# Editing a minibinder against ferrous ion uptake protein A

Target, ferrous ion uptake protein A from Bacillota: MTLAQATRGQRLLIAAIPDAAIRAQAIRFGIAEGAEVECYEKLPAGPIVIGRGKQEIAIGRRLAENIEVKPA

Starting binder: SRERRREVIAFLRRLLELYEEDPRGVNFLAPSTKDYVDDFIEVFKEDPEVKAYLEKVKKESGKISAPELWEKLLKFLENN

Co-folded model of the target and the binder:
């Protein structure tokens, strides 16, 4: 599944980020393969807010659709 | 629709609360502010009034930050 398909409250593991440009951006915020995140908020068809430790990260829909996840 | 506007108002208020509480603890990840505007245009595809406003904001999106976009949209939705 993709990060864009997550539901609020779901804990997820980053499984893959196939696009190298997206992967490079995500790594700057600690979003890499094997990282655990939680979906804090989402807007259907819109942005998603995830938590990682003490950080909240608002992610645009397009980027979230290119981040593969699996249940934690 | 009024239901969709209320959903987005709640979402934006929540996000802006997090940002005001700890600006360094909230990061905005998108290629540009234009991409966030495009996201909201899709969210409001069935609401011509909000969609028209967002198209106007899109012309400014290279000049404003993501939090500024979210504040602008929130105020528009609250007043219309």
């Amino acid at each position: 599944m993709t990060l864009a398909q997550a539901t609020r409250g779901q804990r997820l593991l980053i499984a893959a980020i196939p696009d190298a440009a997206i992967r490079a951006q995500a790594i700057r915020f600690g979003i890499a393969e094997g990282a655990e995140v939680e979906c804090y908020e989402k807007l259907p068809a819109g942005p998603i807010v995830i938590g990682r430790g003490k950080q909240e990260i608002a992610i645009g829909r397009r980027l979230a659709e290119n981040i593969e996840v699996k249940p934690a | 629709s009024r239901e969709r506007r209320r959903e987005v108002i709640a979402f934006l208020r929540r996000l802006l609360e997090l940002y005001e509480e700890d600006p360094r603890g909230v990061n905005f990840l998108a290629p540009s502010t234009k991409d966030y505007v495009d996201d909201f245009i899709e969210v409001f595809k069935e609401d011509p009034e909000v969609k028209a406003y967002l198209e106007k904001v899109k012309k400014e999106s290279g000049k404003i930050s993501a939090p500024e976009l979210w504040e602008k949209l929130l105020k528009f939705l609250e007043n219309n």

All structures and binding effects described here were computed rather than measured, and only experiments could confirm them.

## Design 1: N27V+Y36H

N27V+Y36H was disfavored by the calculation, so the starting binder remained the running best. Binder Asn27 had touched target Phe29 from a strand, while Tyr36, in helix 2, lay against target Pro47 and Gly60 and hydrogen-bonded to the Ala58 backbone. The variant could not be placed reliably, leaving each edit's role unclear.

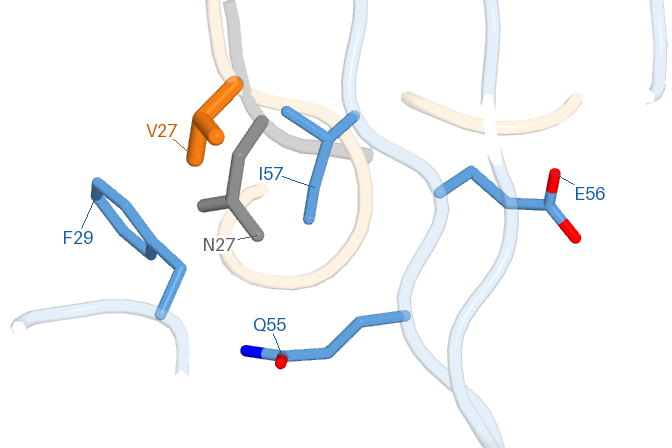
N27V is shown with the old side chain gray, the new one orange, and target Phe29, Gln55, Glu56 and Ile57 blue. Only one of the repeated predictions is pictured each time, with dashes for its possible hydrogen bonds; a bond that most other predictions lack is treated as absent in the text.

## Design 2: F11I+G25K

F11I+G25K was predicted to boost binding greatly and became the running best. In binder helix 1, the smaller Ile11 still met target Glu41 and Leu43 but gave up Lys42, Pro47 and Val49. Binder Lys25 kept glycine's backbone hydrogen bond to target Glu56. Binder Arg14 gained a salt bridge to that glutamate and Leu15 reached target Val49 and Glu56, so the helix may have settled more snugly.

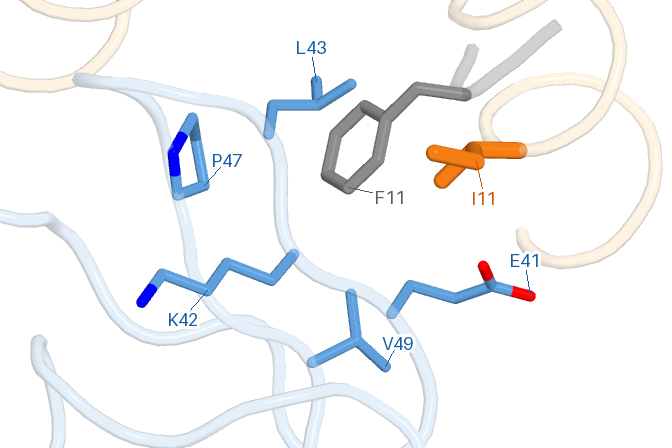
F11I is shown with target Glu41, Lys42, Leu43, Pro47 and Val49.

## Design 3: E7S+D35K+D39G

With E7S+D35K+D39G, predicted affinity decreased sharply, and the edits were dropped. No dependable pose emerged. Of these binder residues, only Asp39 had made steady contacts, touching target Pro47 and Arg61 and hydrogen-bonding to the latter's backbone. Glycine offers no side chain for this and tends to destabilize helices.

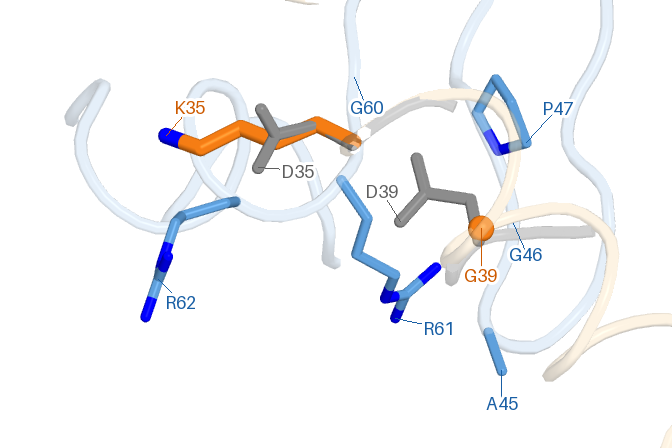
D39G+D35K is overlaid on the earlier pose beside target Ala45, Gly46, Pro47, Gly60, Arg61 and Arg62.

## Design 4: N27V+E55R

The calculation favored N27V+E55R, and both edits were carried forward. Binder Val27 lost asparagine's hydrogen bond to target Gln55 but kept its backbone pairing and its contacts with target Phe29 and Ile57. Valine suits strands and nonpolar neighbors, a plausible source of the gain, although binder Arg55 may have contributed without steadily touching the target.

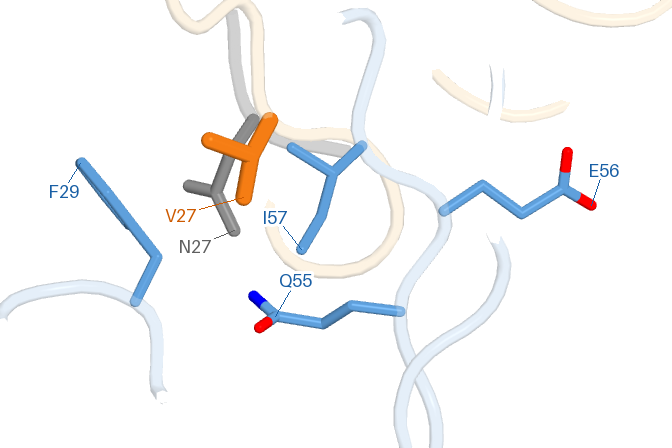
N27V is shown with target Phe29, Gln55, Glu56 and Ile57.

## Design 5: I11F+L18I+K25A

I11F+L18I+K25A was predicted to diminish binding greatly and was discarded. Binder Phe11 regained target Val49, and Ala25 preserved the backbone bond to target Glu56. However, binder Ile18 only grazed that glutamate, where leucine had rested, and Leu15 lost it. Looser packing there may have been costly.

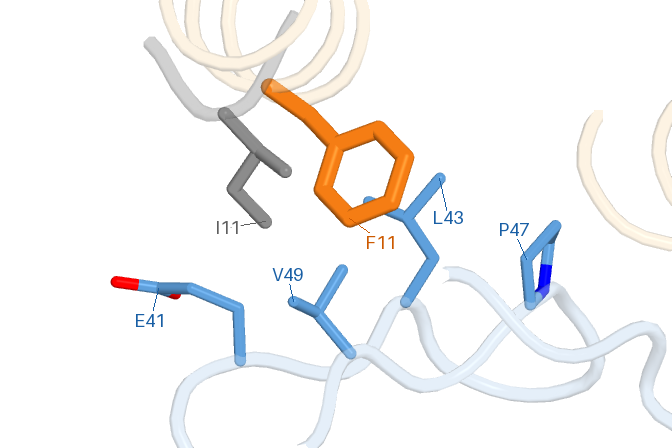
I11F is shown with target Glu41, Leu43, Pro47 and Val49.

## Design 6: F28Y+E42D

F28Y+E42D was strongly disfavored by the calculation, leaving the running best unchanged. Binder Tyr28 met target Pro47, Ala58 and Gly60, where phenylalanine had only brushed Ala58; position 42 stayed marginal. Meanwhile, binder Tyr36 lost target Pro47 and binder Leu29 lost target Leu63. New contacts may have displaced more useful ones.

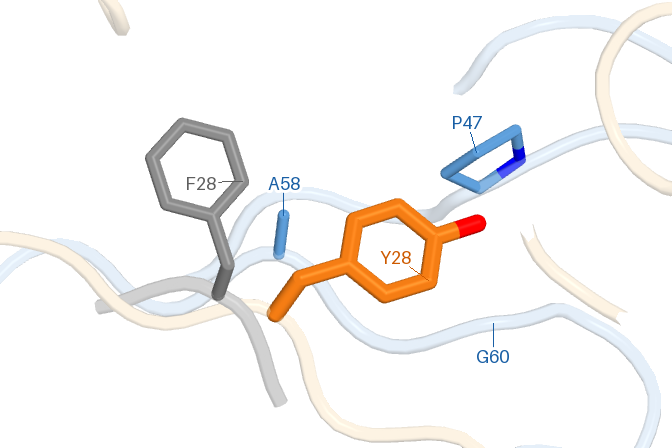
F28Y is shown with target Pro47, Ala58 and Gly60.

## Design 7: V27M+L29E+A30Y

Predicted affinity fell steeply with V27M+L29E+A30Y, which was not kept. The binder shifted: Met27 took over Leu29's backbone bonds to target Ala58 and Gly60, and binder Tyr30 met target Arg62. Binder Glu29 abandoned most of leucine's nonpolar contacts and sat near the similarly charged target Asp19, suggesting that charge fits poorly here.

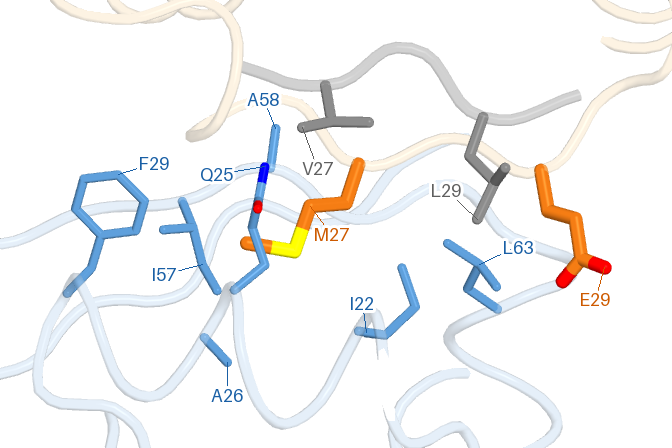
V27M+L29E is shown with the old binder overlaid on the new pose, beside target Ile22, Gln25, Ala26, Phe29, Ile57, Ala58 and Leu63.

## Design 8: D35V+F40S

D35V+F40S was predicted to diminish binding severely and was set aside. The variant had no reliable placement. Binder Asp35 had only skimmed target Arg62, whereas binder Phe40 had rested on target Pro47. Small, polar serine probably could not replace that ring, though neither edit was tested alone.

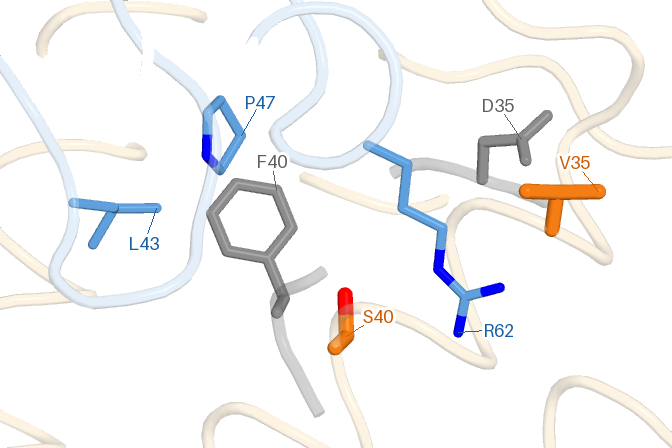
F40S+D35V is shown with target Leu43, Pro47 and Arg62.

## Design 9: I11K+V27L+D35Y

The calculation heavily disfavored I11K+V27L+D35Y, so the running best stood. Binder Lys11 hydrogen-bonded to the backbone of target Lys42 but lost Leu43. Binder Leu27 kept valine's partners and Tyr35 leaned on target Arg62, while binder Leu29 lost target Ile57. The missing nonpolar contacts may have outweighed the additions.

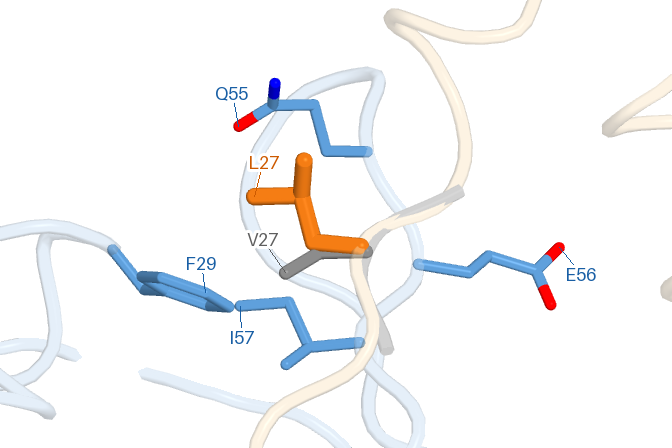
V27L is shown with target Phe29, Gln55, Glu56 and Ile57.

## Design 10: R14Y+L18H

R14Y+L18H greatly decreased predicted affinity and was dropped. Binder Arg14 had formed salt bridges with target Glu41 and Glu56; neutral tyrosine touched and hydrogen-bonded to Glu56 alone. Unlike leucine, binder His18 scarcely reached that glutamate. Both charge pairing and packing may have suffered.

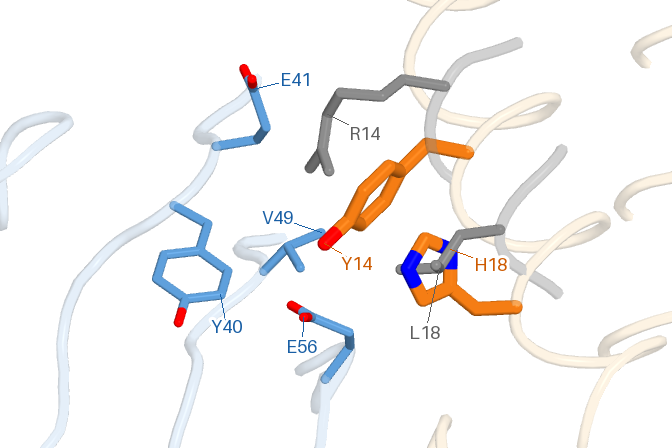
R14Y+L18H is shown with target Tyr40, Glu41, Val49 and Glu56.

## Design 11: R14Y+L18F

R14Y+L18F was also strongly disfavored by the calculation and discarded. Binder Phe18 maintained contact with target Glu56, but binder Tyr14 again lacked the salt bridges. Because preserving that contact brought no rescue, losing arginine seemed the likelier shared cause.

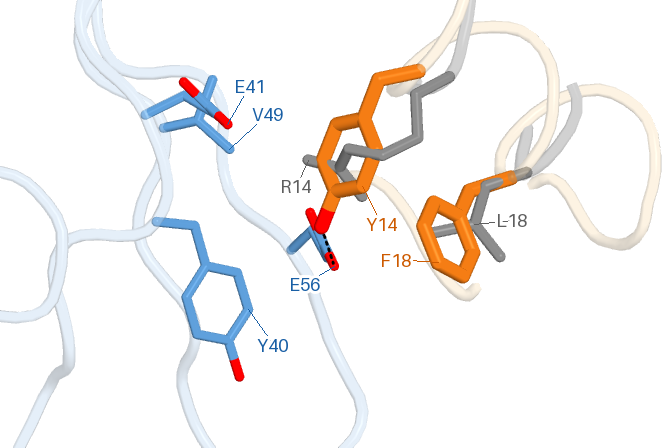
R14Y+L18F is shown with target Tyr40, Glu41, Val49 and Glu56.

## Design 12: R14K+K25A+E42M

With R14K+K25A+E42M, predicted affinity decreased markedly, and nothing was retained. No trustworthy pose was found. Binder Lys25 had bonded through its backbone, and Glu42 had hardly reached the target. Lysine at binder position 14 preserves charge but may not span target Glu41 and Glu56 as arginine did.

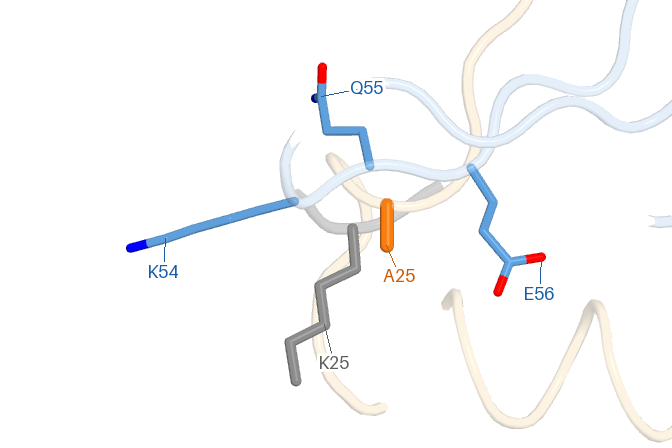
K25A is overlaid on the earlier pose beside target Lys54, Gln55 and Glu56.

## Design 13: I11F+K25A+Y36F

I11F+K25A+Y36F was predicted to boost binding and became the running best. Binder Phe36 gave up tyrosine's hydrogen bond to target Ala58 but touched Gly60 as well as Pro47. Binder Phe11 added target Val49, and binder Ala25 kept its backbone bond. Design 5 shared I11F+K25A, so the difference lay in gaining Phe36, keeping Leu18, or both.

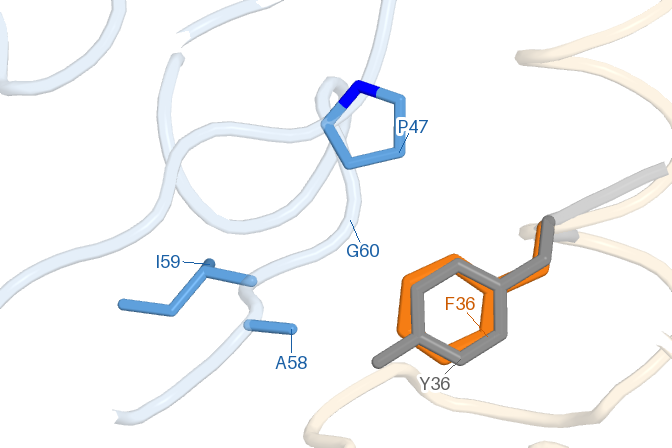
Y36F is shown with target Pro47, Ala58, Ile59 and Gly60.

## Design 14: F36N+E42D

The calculation strongly disfavored F36N+E42D, which was not adopted. Binder Asn36 lost the ring's contacts with target Pro47 and Gly60, and the shorter binder Asp42 only grazed target Ala45. Binder Val27 also lost its backbone bond to target Glu56, suggesting that the disturbance spread to the strand.

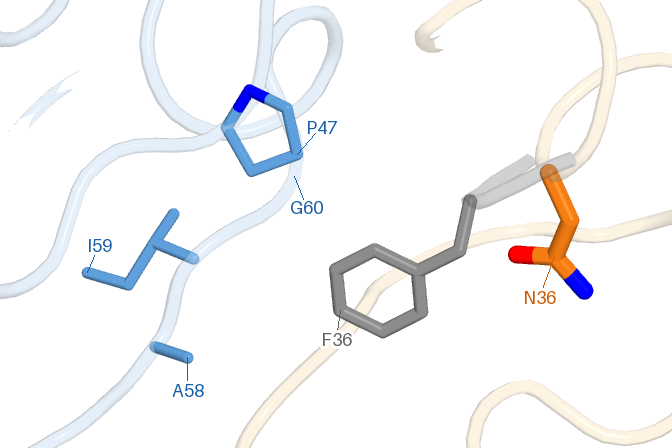
F36N is shown with target Pro47, Ala58, Ile59 and Gly60.

## Design 15: K34E+F36Y

K34E+F36Y was predicted to diminish binding substantially, so the running best held. Binder Tyr36 kept phenylalanine's partners, and position 34 made no steady contact in either form. Binder Glu7, Leu15 and Leu29 lost target Leu43, Glu56 and Leu63, respectively. Contacts at the edited sites did not explain the result.

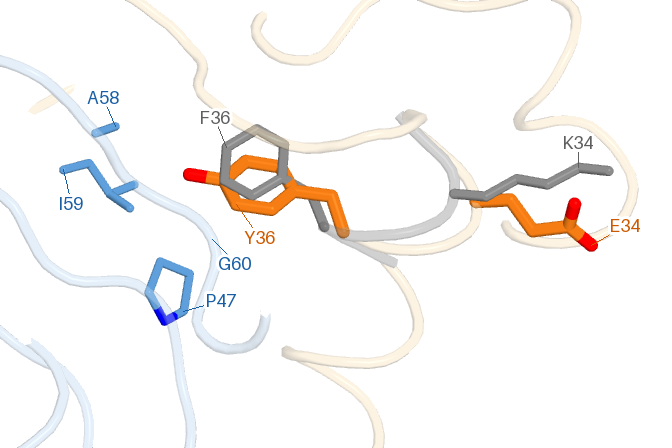
F36Y+K34E is shown with target Pro47, Ala58, Ile59 and Gly60.

## Design 16: L29F+A30S+F36T

Predicted affinity dropped sharply with L29F+A30S+F36T, and the edits were discarded. The binder's placement became uncertain. Its Leu29 had nestled among target residues including Phe29, Ile57, Ile59 and Leu63, where phenylalanine may be too bulky. Binder Thr36 may also have been too small to cover target Pro47 and Gly60.

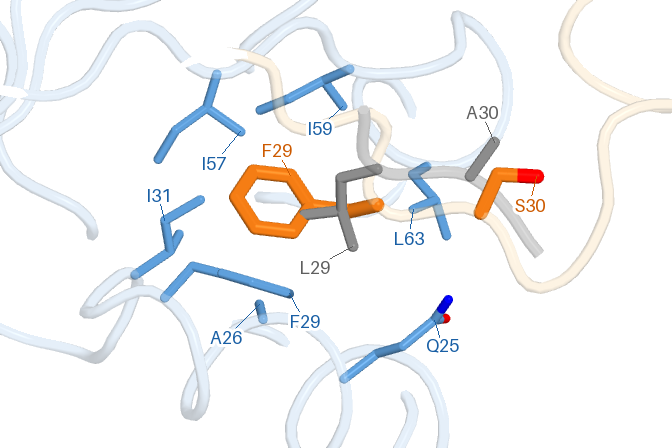
L29F+A30S is overlaid on the earlier pose beside target Gln25, Ala26, Phe29, Ile31, Ile57, Ile59 and Leu63.

## Design 17: F11R+V27Q+K51R

F11R+V27Q+K51R was heavily disfavored by the calculation and set aside. Binder Arg11 gained a salt bridge to target Glu41 but lost Val49 and approached the positive target Arg8. Binder Gln27 kept valine's contacts, putting a polar group beside target Phe29 and Ile57, while binder Arg51 stayed off the interface. Repulsion and mismatched polarity may have outweighed the new bridge.

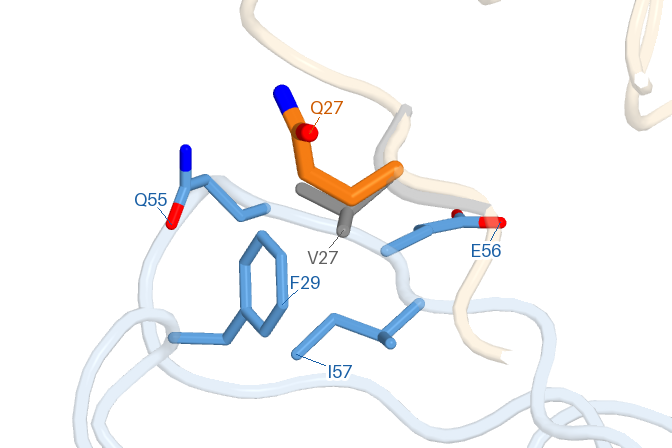
V27Q is shown with target Phe29, Gln55, Glu56 and Ile57.

## Design 18: R24Q+L29Y+W70T

R24Q+L29Y+W70T greatly decreased predicted affinity and was not kept. None of the new residues held a steady target contact. The binder thus lost Leu29's packing and strand pairing, Arg24's backbone bond to target Gln55, and Trp70's contacts with target Pro47 and Ala58. Any of these losses could have mattered.

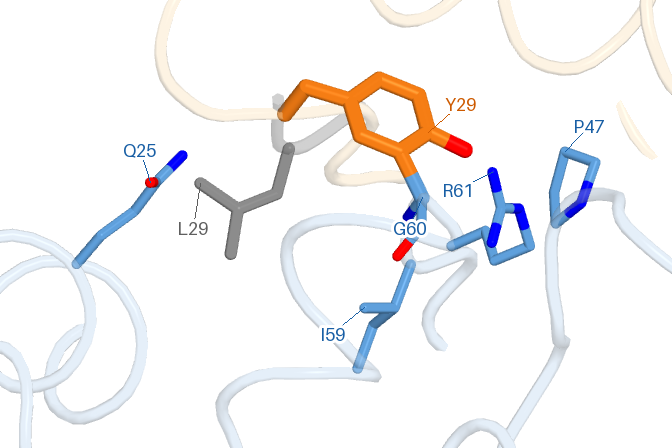
L29Y is shown with the old binder overlaid on the new pose, beside target Gln25, Pro47, Ile59, Gly60 and Arg61.

## The overall best

Design 13 was the overall best, strongly favored over the start by the calculation and with a confidently predicted interface. Its net edits were G25A+N27V+Y36F+E55R, since position 11 had returned to phenylalanine.

Final binder: SRERRREVIAFLRRLLELYEEDPRAVVFLAPSTKDFVDDFIEVFKEDPEVKAYLRKVKKESGKISAPELWEKLLKFLENN

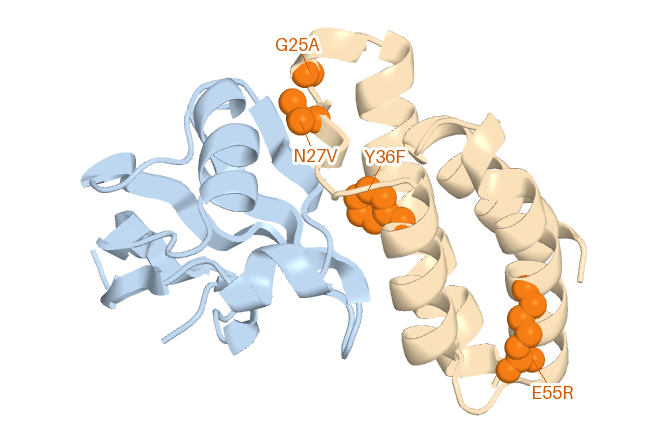
The whole final complex is shown with the target pale blue, the binder pale orange, and side chains that differ from the start as orange spheres.

## What this target wants from a binder

The predictions favored a binder whose backbone at positions 25, 27 and 29 paired with target Glu56, Ala58 and Gly60. Aliphatic side chains suited the strand: valine at 27 against target Phe29 and Ile57, and leucine at 29 reaching on to Ile59 and Leu63.

In binder helix 1, they favored nonpolar phenylalanine or isoleucine at 11 against target Leu43, arginine at 14 bridging target Glu41 and Glu56, and leucines at 15 and 18 beside Glu56. Around target Pro47, the preferred design placed aromatic Phe36, Phe40 and Trp70, with Asp39 hydrogen-bonding to the backbone of target Arg61.

Disfavored designs put positive charge at binder position 11, longer side chains at 27, charge or aromatic bulk at 29, or small polar residues at 36 or 40, or they replaced Arg14 or Leu18. Because edits always came in groups, these preferences for individual positions remain inferences.